# Nanobody mutations against a SPOR domain-containing protein

The target is a SPOR domain-containing protein from Rhodobacterales.

Target sequence: MQDVDPDTIPAGTRLVQLGAYDSPDVAKQEWDRLAARFGDYLAGKSRVIQLAESGGRNFYRLRAMGFADINDSRRFCSALVAERAECIPVSAK

Starting nanobody, numbered sequentially along the chain: QVQLQESGGGLVQAGGSLRLSCAASRSSSIIYRMNWYRQPPGMQRELVATIISFAFTNYADSVKGRFTISRDRARNTVYLQMNSLKPEDTGVYYCNARAYDLDDDTQDDYWGQGTQVTVSS

Backbone model:
């Protein structure tokens, strides 16, 4: 099982954010597209779909877990961004 | 460091349309949220529209159904399509970006200079 419940992730855990979407199903579809495109980078990473809100509307952050530290997540994001994919390092709160 | 440049403002009659553009400079910073704000004459700046990533959009109630925010990855540009304009839409429109800098692990807000939109009755 690649999925991790965001409520179980300790504060300070290093993650990356890959996008923001209107539904969990769209976020899952985008994970599959990214995994097909960046399989070597996403192999061994856990999928995290986190509910969030902006302006009274819900949305879903697509995140990945499995980074040792901030430098690991920065290297991951640098690789994706070089290929025009969205990626920012974030920390679990 | 991100530099933002708005364009597309001007004078338009009520019921008309305008498209604002906000071009972002290329940098090591990764823009993950972009906003349009406006400042009506004599009033406080207010949020008009938000785009998070490239997909999630949200709008102030006063502009829903009339305004559309969108983002072009290739041009590094955000747009605000404004249809069915009303005199109360008059104001200075500002582009805002939130970005993460991969070089020093910082997040910051960046603002454009603003572009004037005037809607006459």
């Amino acid at each position: 099982m690649q999925d991790v419940d965001p409520d179980t992730i300790p504060a300070g855990t290093r993650l990356v954010q890959l996008g923001a979407y209107d539904s969990p199903d769209v976020a899952k579809q985008e994970w599959d597209r990214l995994a097909a495109r960046f399989g070597d980078y996403l192999a061994g990473k856990s999928r995290v779909i986190q509910l969030a809100e902006s302006g009274g509307r819900n949305f879903y952050r697509l995140r990945a877990m499995g980074f040792a530290d901030i430098n690991d997540s920065r290297r991951f994001c640098s690789a994706l961004v070089a290929e025009r994919a969205e990626c920012i390092p974030v920390s679990a709160k | 460091q991100v530099q933002l440049q708005e364009s597309g403002g001007g004078l338009v009659q009520a019921g008309g349309s305008l498209r604002l553009s906000c071009a972002a400079s290329r940098s090591s910073s990764i823009i993950y949220r972009m906003n349009w704000y406006r400042q009506p004459p004599g009033m406080q700046r207010e949020l008009v529209a938000t785009i998070i990533s490239f997909a999630f959009t949200n709008y102030a109630d006063s502009v829903k159904g009339r305004f559309t925010i969108s983002r072009d990855r290739a041009r590094n540009t955000v747009y605000l399509q404004m249809n069915s304009l009303k005199p109360e839409d008059t104001g200075v429109y500002y582009c805002n970006a939130r970005a993460y800098d991969l070089d020093d692990d910082t997040q910051d807000d960046y603002w454009g200079q603003g572009t004037q939109v005037t809607v006459s009755s």

All structures and binding outcomes here are predictions from modelled interfaces, not measurements.

## Design 1: I30V

Relative to the starting nanobody, I30V strengthens the predicted association with the target. In CDR1, Ile30 rests against the target's Val81 and Ile88, and valine keeps both contacts with one carbon fewer. The binder's Leu102 also gains a contact with Val81, so the smaller side chain may let the neighbouring loops settle better on this hydrophobic patch. The I30V design becomes the baseline.

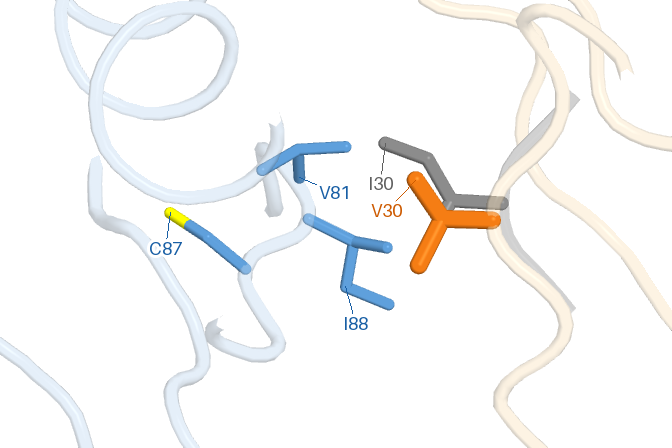
I30V beside target Val81, Cys87 and Ile88, with the old side chain in gray, the new one in orange and target residues in blue. Each close-up shows one of several predicted models, with close polar atoms joined by dashes; the text follows the consensus of the predictions, so the two can differ.

## Design 2: D105Y

D105Y is predicted to impair binding. In the baseline, Asp105 of CDR3 forms a salt bridge with the target's Arg74. Tyrosine still lies against the arginine but has no negative charge to pair with it, which plausibly explains the setback. The binder's Leu102 also loses contact with target Pro89. Asp105 stays.

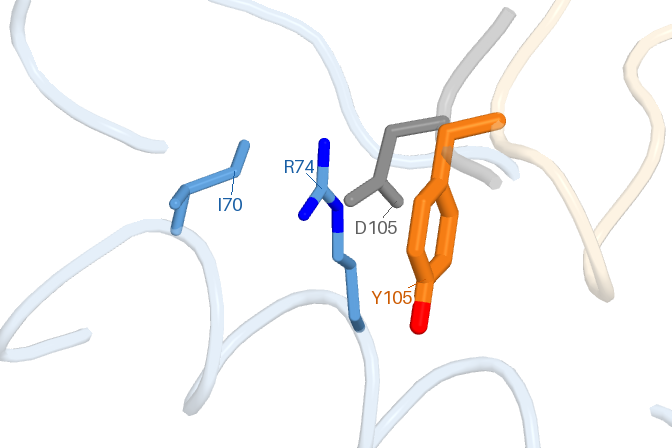
D105Y with target Ile70 and Arg74.

## Design 3: S53L

With S53L, the modelled interaction is severely undermined. Ser53 of CDR2 sits against the target's Gly19 and Ala20 and hydrogen-bonds to Glu86. Leucine touches Gln17, Gly19 and Glu86 but cannot form that bond.

Other contacts shift too. On the binder, Phe56 reaches Ala20, Arg71 forms a salt bridge with Glu86 and Arg73 touches the same glutamate, while Asp105 loses its salt bridge to Arg74. The new contacts do not compensate, suggesting that the site suits a small polar side chain. Ser53 is kept.

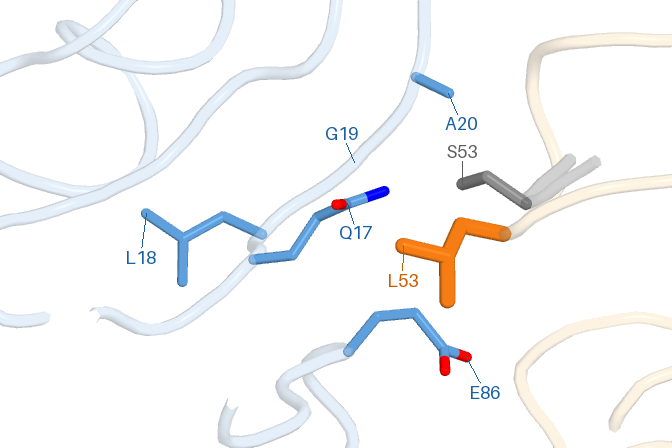
S53L among target Gln17, Leu18, Gly19, Ala20 and Glu86.

## Design 4: Y100R

Compared with the baseline, Y100R greatly weakens the predicted association. Tyr100 in CDR3 covers the target's Ile88 and Pro89. The arginine variant cannot be placed reliably on the target, so its contacts are unknown. A flexible, charged side chain is presumably a poor substitute for a ring on this nonpolar surface. The mutation is dropped.

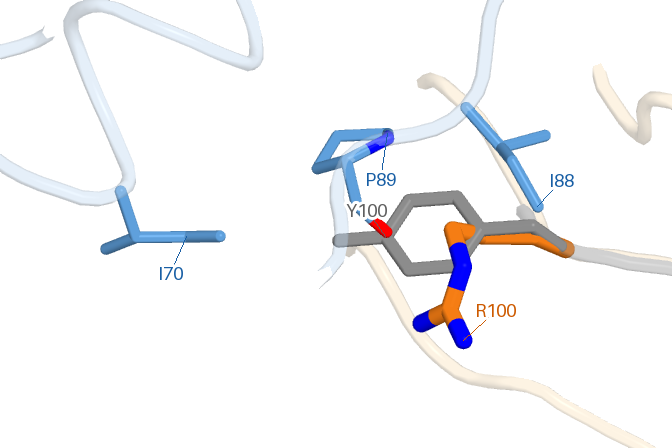
Y100R laid onto the baseline's pose, near target Ile70, Ile88 and Pro89.

## Design 5: A55G

A55G is expected to make little difference to binding. Ala55 in CDR2 touches the target's Tyr21, whereas glycine gives up that contact and forms a backbone-to-backbone hydrogen bond with target Ala20. The loss and the gain may roughly cancel. The baseline keeps Ala55.

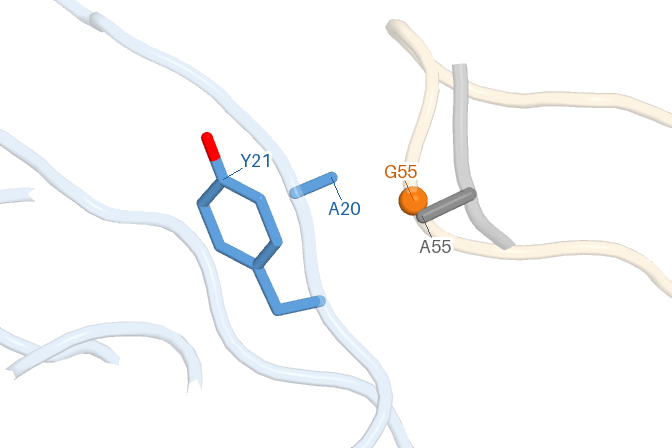
A55G next to target Ala20 and Tyr21.

## Design 6: F56Y

F56Y undermines the computed interaction. Phe56 in CDR2 lies against the target's Ser54, Arg57 and Phe59. Tyrosine keeps these partners and adds a hydrogen bond to the Ser54 backbone, but the binder's Asn58 loses its contact with Arg57. The new bond may not repay that loss and the cost of stripping water from the hydroxyl. The baseline is unchanged.

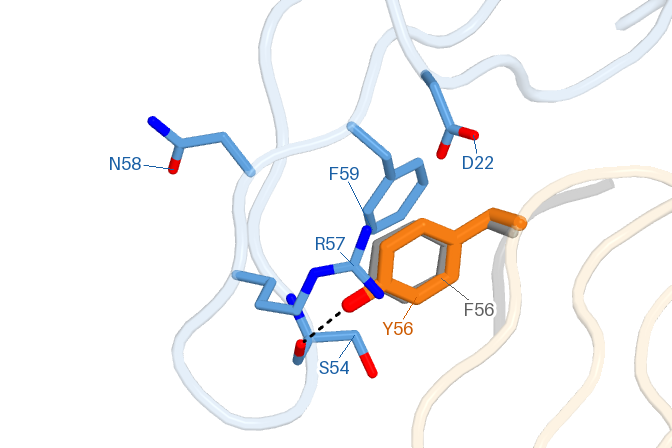
F56Y with target Asp22, Ser54, Arg57, Asn58 and Phe59.

## Design 7: Y32A

Relative to the baseline, Y32A weakens the modelled association. Tyr32 in CDR1 leans on the target's Ile88, which alanine hardly reaches. The salt bridge from binder Asp105 to target Arg74 also disappears. Removing the ring likely leaves the hydrophobic patch less well covered, and Tyr32 is retained.

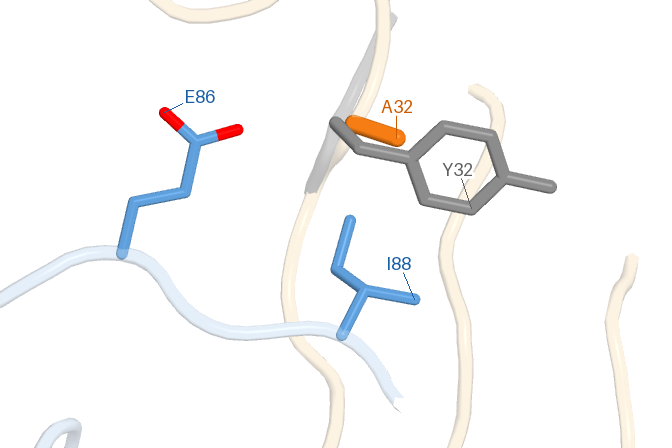
Y32A near target Glu86 and Ile88.

## Design 8: F56V

F56V is predicted to improve binding. Where phenylalanine touches the target's Ser54, Arg57 and Phe59, valine keeps Phe59 and meets Ala20 and Tyr21. Elsewhere, binder Ile52 loses contact with Ala20, and binder Asn58 loses its hydrogen bond to the backbone of target Gly55.

A compact, branched side chain appears to fit this less polar set of neighbours well enough to outweigh those losses. The baseline now carries I30V and F56V.

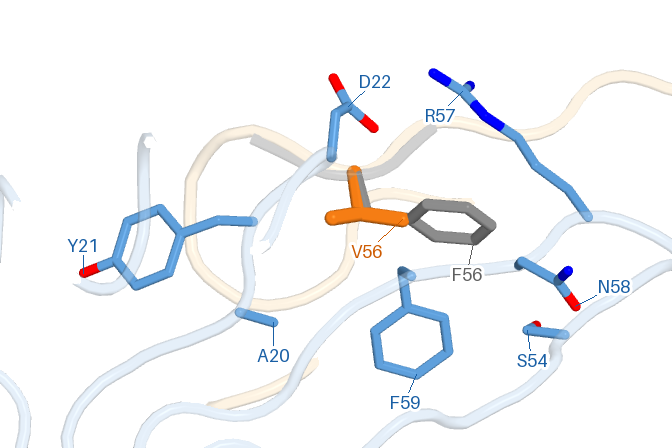
F56V among target residues including Ala20, Tyr21, Ser54, Arg57 and Phe59.

## Design 9: Y100L

With Y100L, the predicted interaction is weaker. The CDR3 tyrosine spans the target's Ile88 and Pro89, but leucine reaches only Pro89. Hydrophobic character alone seems insufficient here, perhaps because the surface calls for a broad, flat ring. Tyr100 stays.

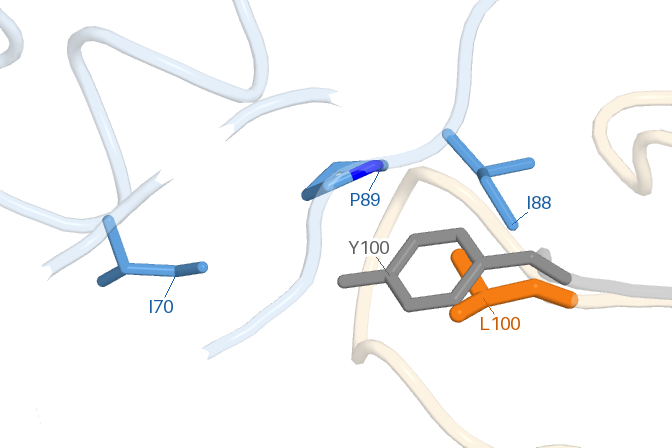
Y100L beside target Ile70, Ile88 and Pro89.

## Design 10: Y100I

Against the baseline, Y100I weakens the computed association. Like tyrosine, isoleucine touches both Ile88 and Pro89 of the target. However, the backbone hydrogen bond to target Arg74 passes from binder Leu102 to Asp104, hinting that CDR3 shifts. The ring may help position the loop as well as cover the surface. The mutation is not carried forward.

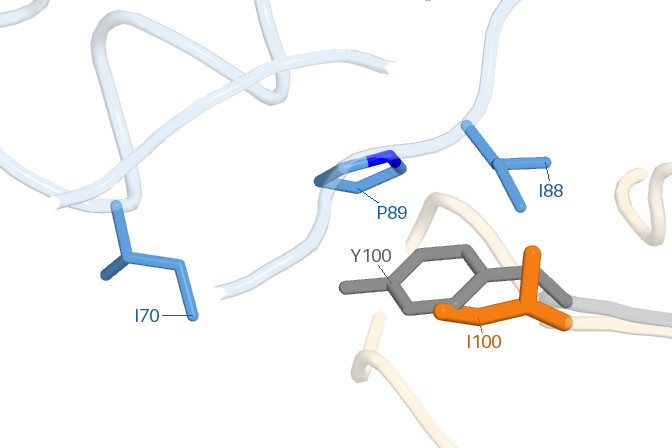
Y100I with target Ile70, Ile88 and Pro89.

## Design 11: F54Y

F54Y makes essentially no difference to predicted binding. The binder's Phe54, in CDR2, only grazes the target's Glu86. Tyrosine makes fuller contact with it to no clear benefit, which suggests that this contact contributes little. Phe54 remains.

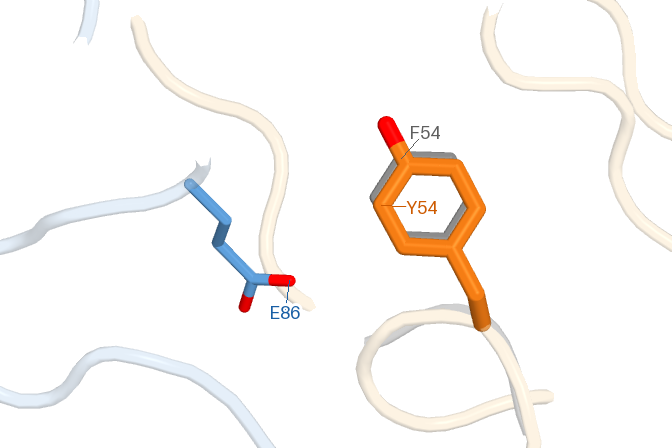
F54Y next to target Glu86.

## Design 12: L102Y

Owing to L102Y, the modelled interaction is undermined. Leu102 in CDR3 nestles against the target's Cys77, Val81 and Pro89, and its backbone hydrogen-bonds to Arg74. Tyrosine preserves all of this and adds a hydrogen bond to the backbone of target Cys87, but binder Ser53 loses its bond to the backbone of target Ala20. Accommodating the larger ring may disturb the fit at CDR2. Leu102 is kept.

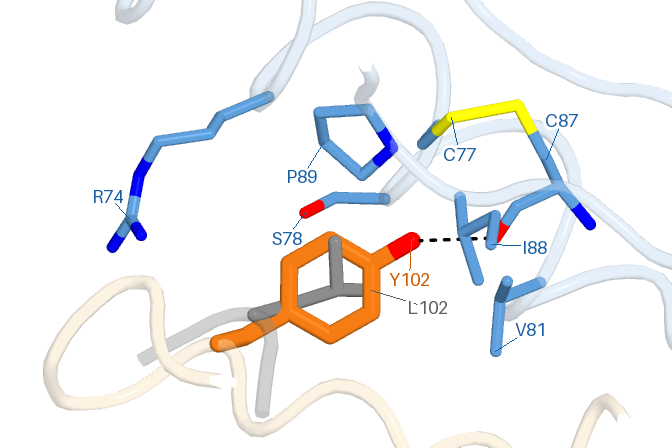
L102Y among target residues including Arg74, Cys77, Val81, Cys87 and Pro89.

## Design 13: V30I

Relative to the baseline, V30I weakens the predicted association. It restores the original CDR1 residue, this time alongside Val56. Either side chain touches the target's Val81 and Ile88, so the local contacts do not explain the difference, although binder Asp105 loses its salt bridge to target Arg74. The result agrees with Design 1, and Val30 stays.

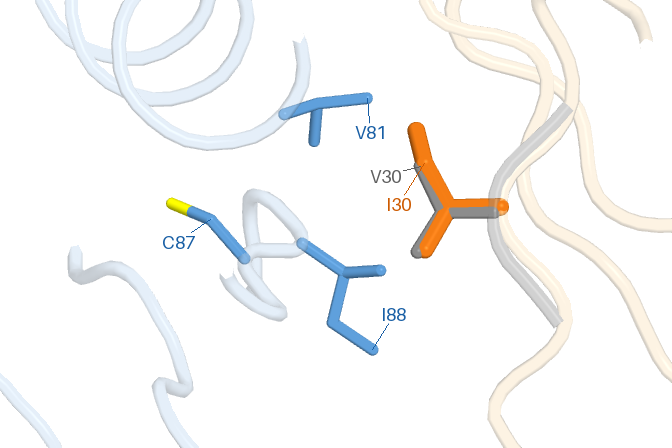
V30I beside target Val81, Cys87 and Ile88.

## Design 14: S53K

S53K is expected to impair binding severely. In the baseline, Ser53 fits against the target's Gly19 and Ala20 and hydrogen-bonds to both Glu86 and the Ala20 backbone. The lysine variant yields no trustworthy binding arrangement. Although lysine could in principle pair with Glu86, it is probably too large for the site, as leucine seems to be. Ser53 is retained.

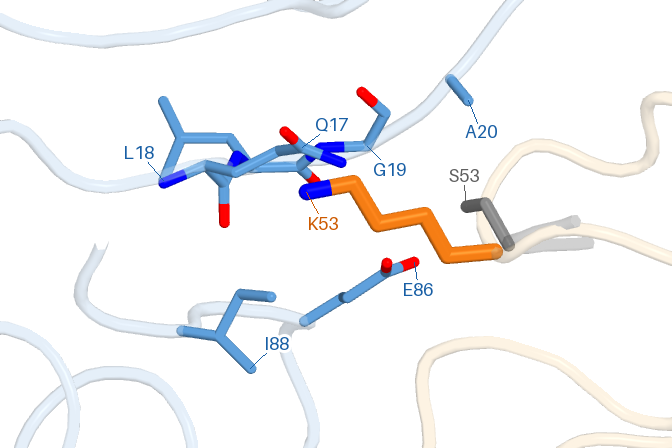
S53K laid onto the baseline's pose, with target Gln17, Leu18, Gly19, Ala20, Glu86 and Ile88.

## Design 15: D103E

With D103E, the computed interaction is largely undisturbed. Asp103 in CDR3 has only marginal contact with the target's Arg74, while Glu103 hydrogen-bonds to it through its own backbone. The charge is conserved and the bond does not use the longer side chain, which may be why little changes. The baseline keeps Asp103.

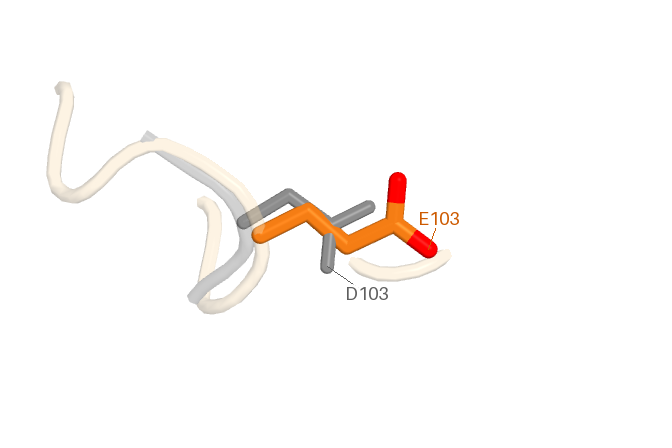
D103E, with no target residue near enough to be drawn.

## Design 16: Y32R

Compared with the baseline, Y32R weakens the modelled association. Arginine still reaches the target's Ile88, so no lost contact accounts for the result. Taken with Y32A, it suggests that an aromatic ring suits this nonpolar neighbour better than either a short side chain or a long, charged one. Tyr32 stays.

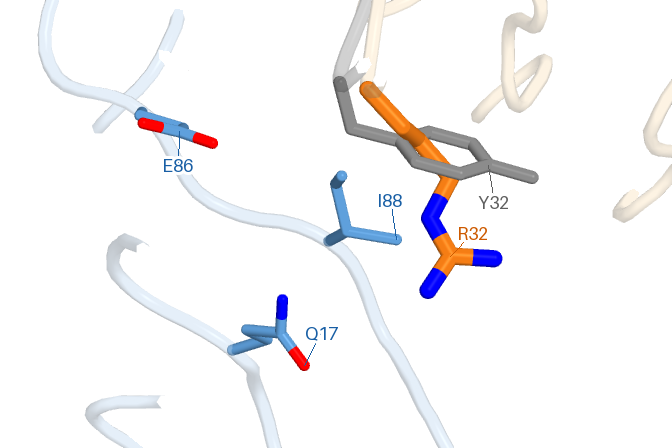
Y32R near target Gln17, Glu86 and Ile88.

## Final design: I30V and F56V

The best design is Design 8, which carries I30V and F56V. It is predicted to bind better than the starting nanobody, and its interface is modelled with confidence.

Final sequence: QVQLQESGGGLVQAGGSLRLSCAASRSSSVIYRMNWYRQPPGMQRELVATIISFAVTNYADSVKGRFTISRDRARNTVYLQMNSLKPEDTGVYYCNARAYDLDDDTQDDYWGQGTQVTVSS

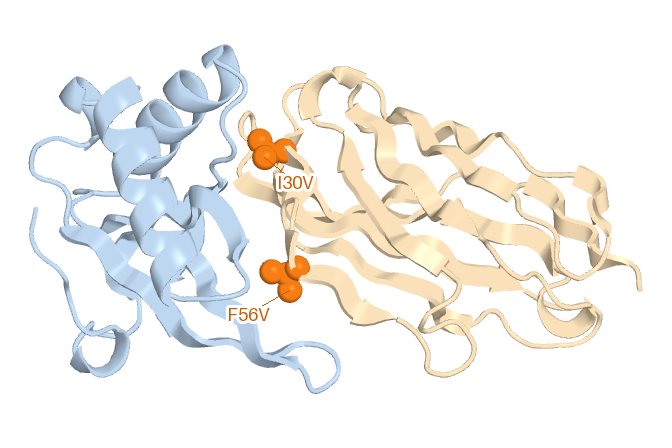
The final complex, with the target in pale blue, the binder in pale orange and the side chains changed by I30V and F56V as orange spheres.

## What this target wants from a binder

The predictions favor close-fitting cover of the target's hydrophobic patch at Cys77, Val81, Ile88 and Pro89. The binder supplies it with tyrosine rings at 32 and 100 and aliphatic side chains at 30 and 102, where valine is preferred to isoleucine and leucine to tyrosine, respectively. Beside the patch, an acidic residue at 105 is favored as a partner for target Arg74.

In CDR2, the predictions favor small side chains at two positions. Serine at 53 fits against target Gly19 and Ala20 and hydrogen-bonds to Ala20 and Glu86. Valine at 56 meets target Ala20, Tyr21 and Phe59, and fares better than either aromatic residue tried. The binder's Ile52, Thr57, Asn58 and framework Arg73 also contact the target, and its Arg26 lies near the like-charged target Arg84, but these positions are untested.

The changes most to avoid are bulky residues at 53 and arginine at 100, which bring the largest predicted losses. Alanine or arginine at 32 and leucine or isoleucine at 100 are also disfavored, while the conservative mutations at 54, 55 and 103 are about neutral. An extra hydrogen bond is not enough reason to adopt a mutation: tyrosine adds one at both 56 and 102, yet each design loses a contact elsewhere and is predicted to bind less well.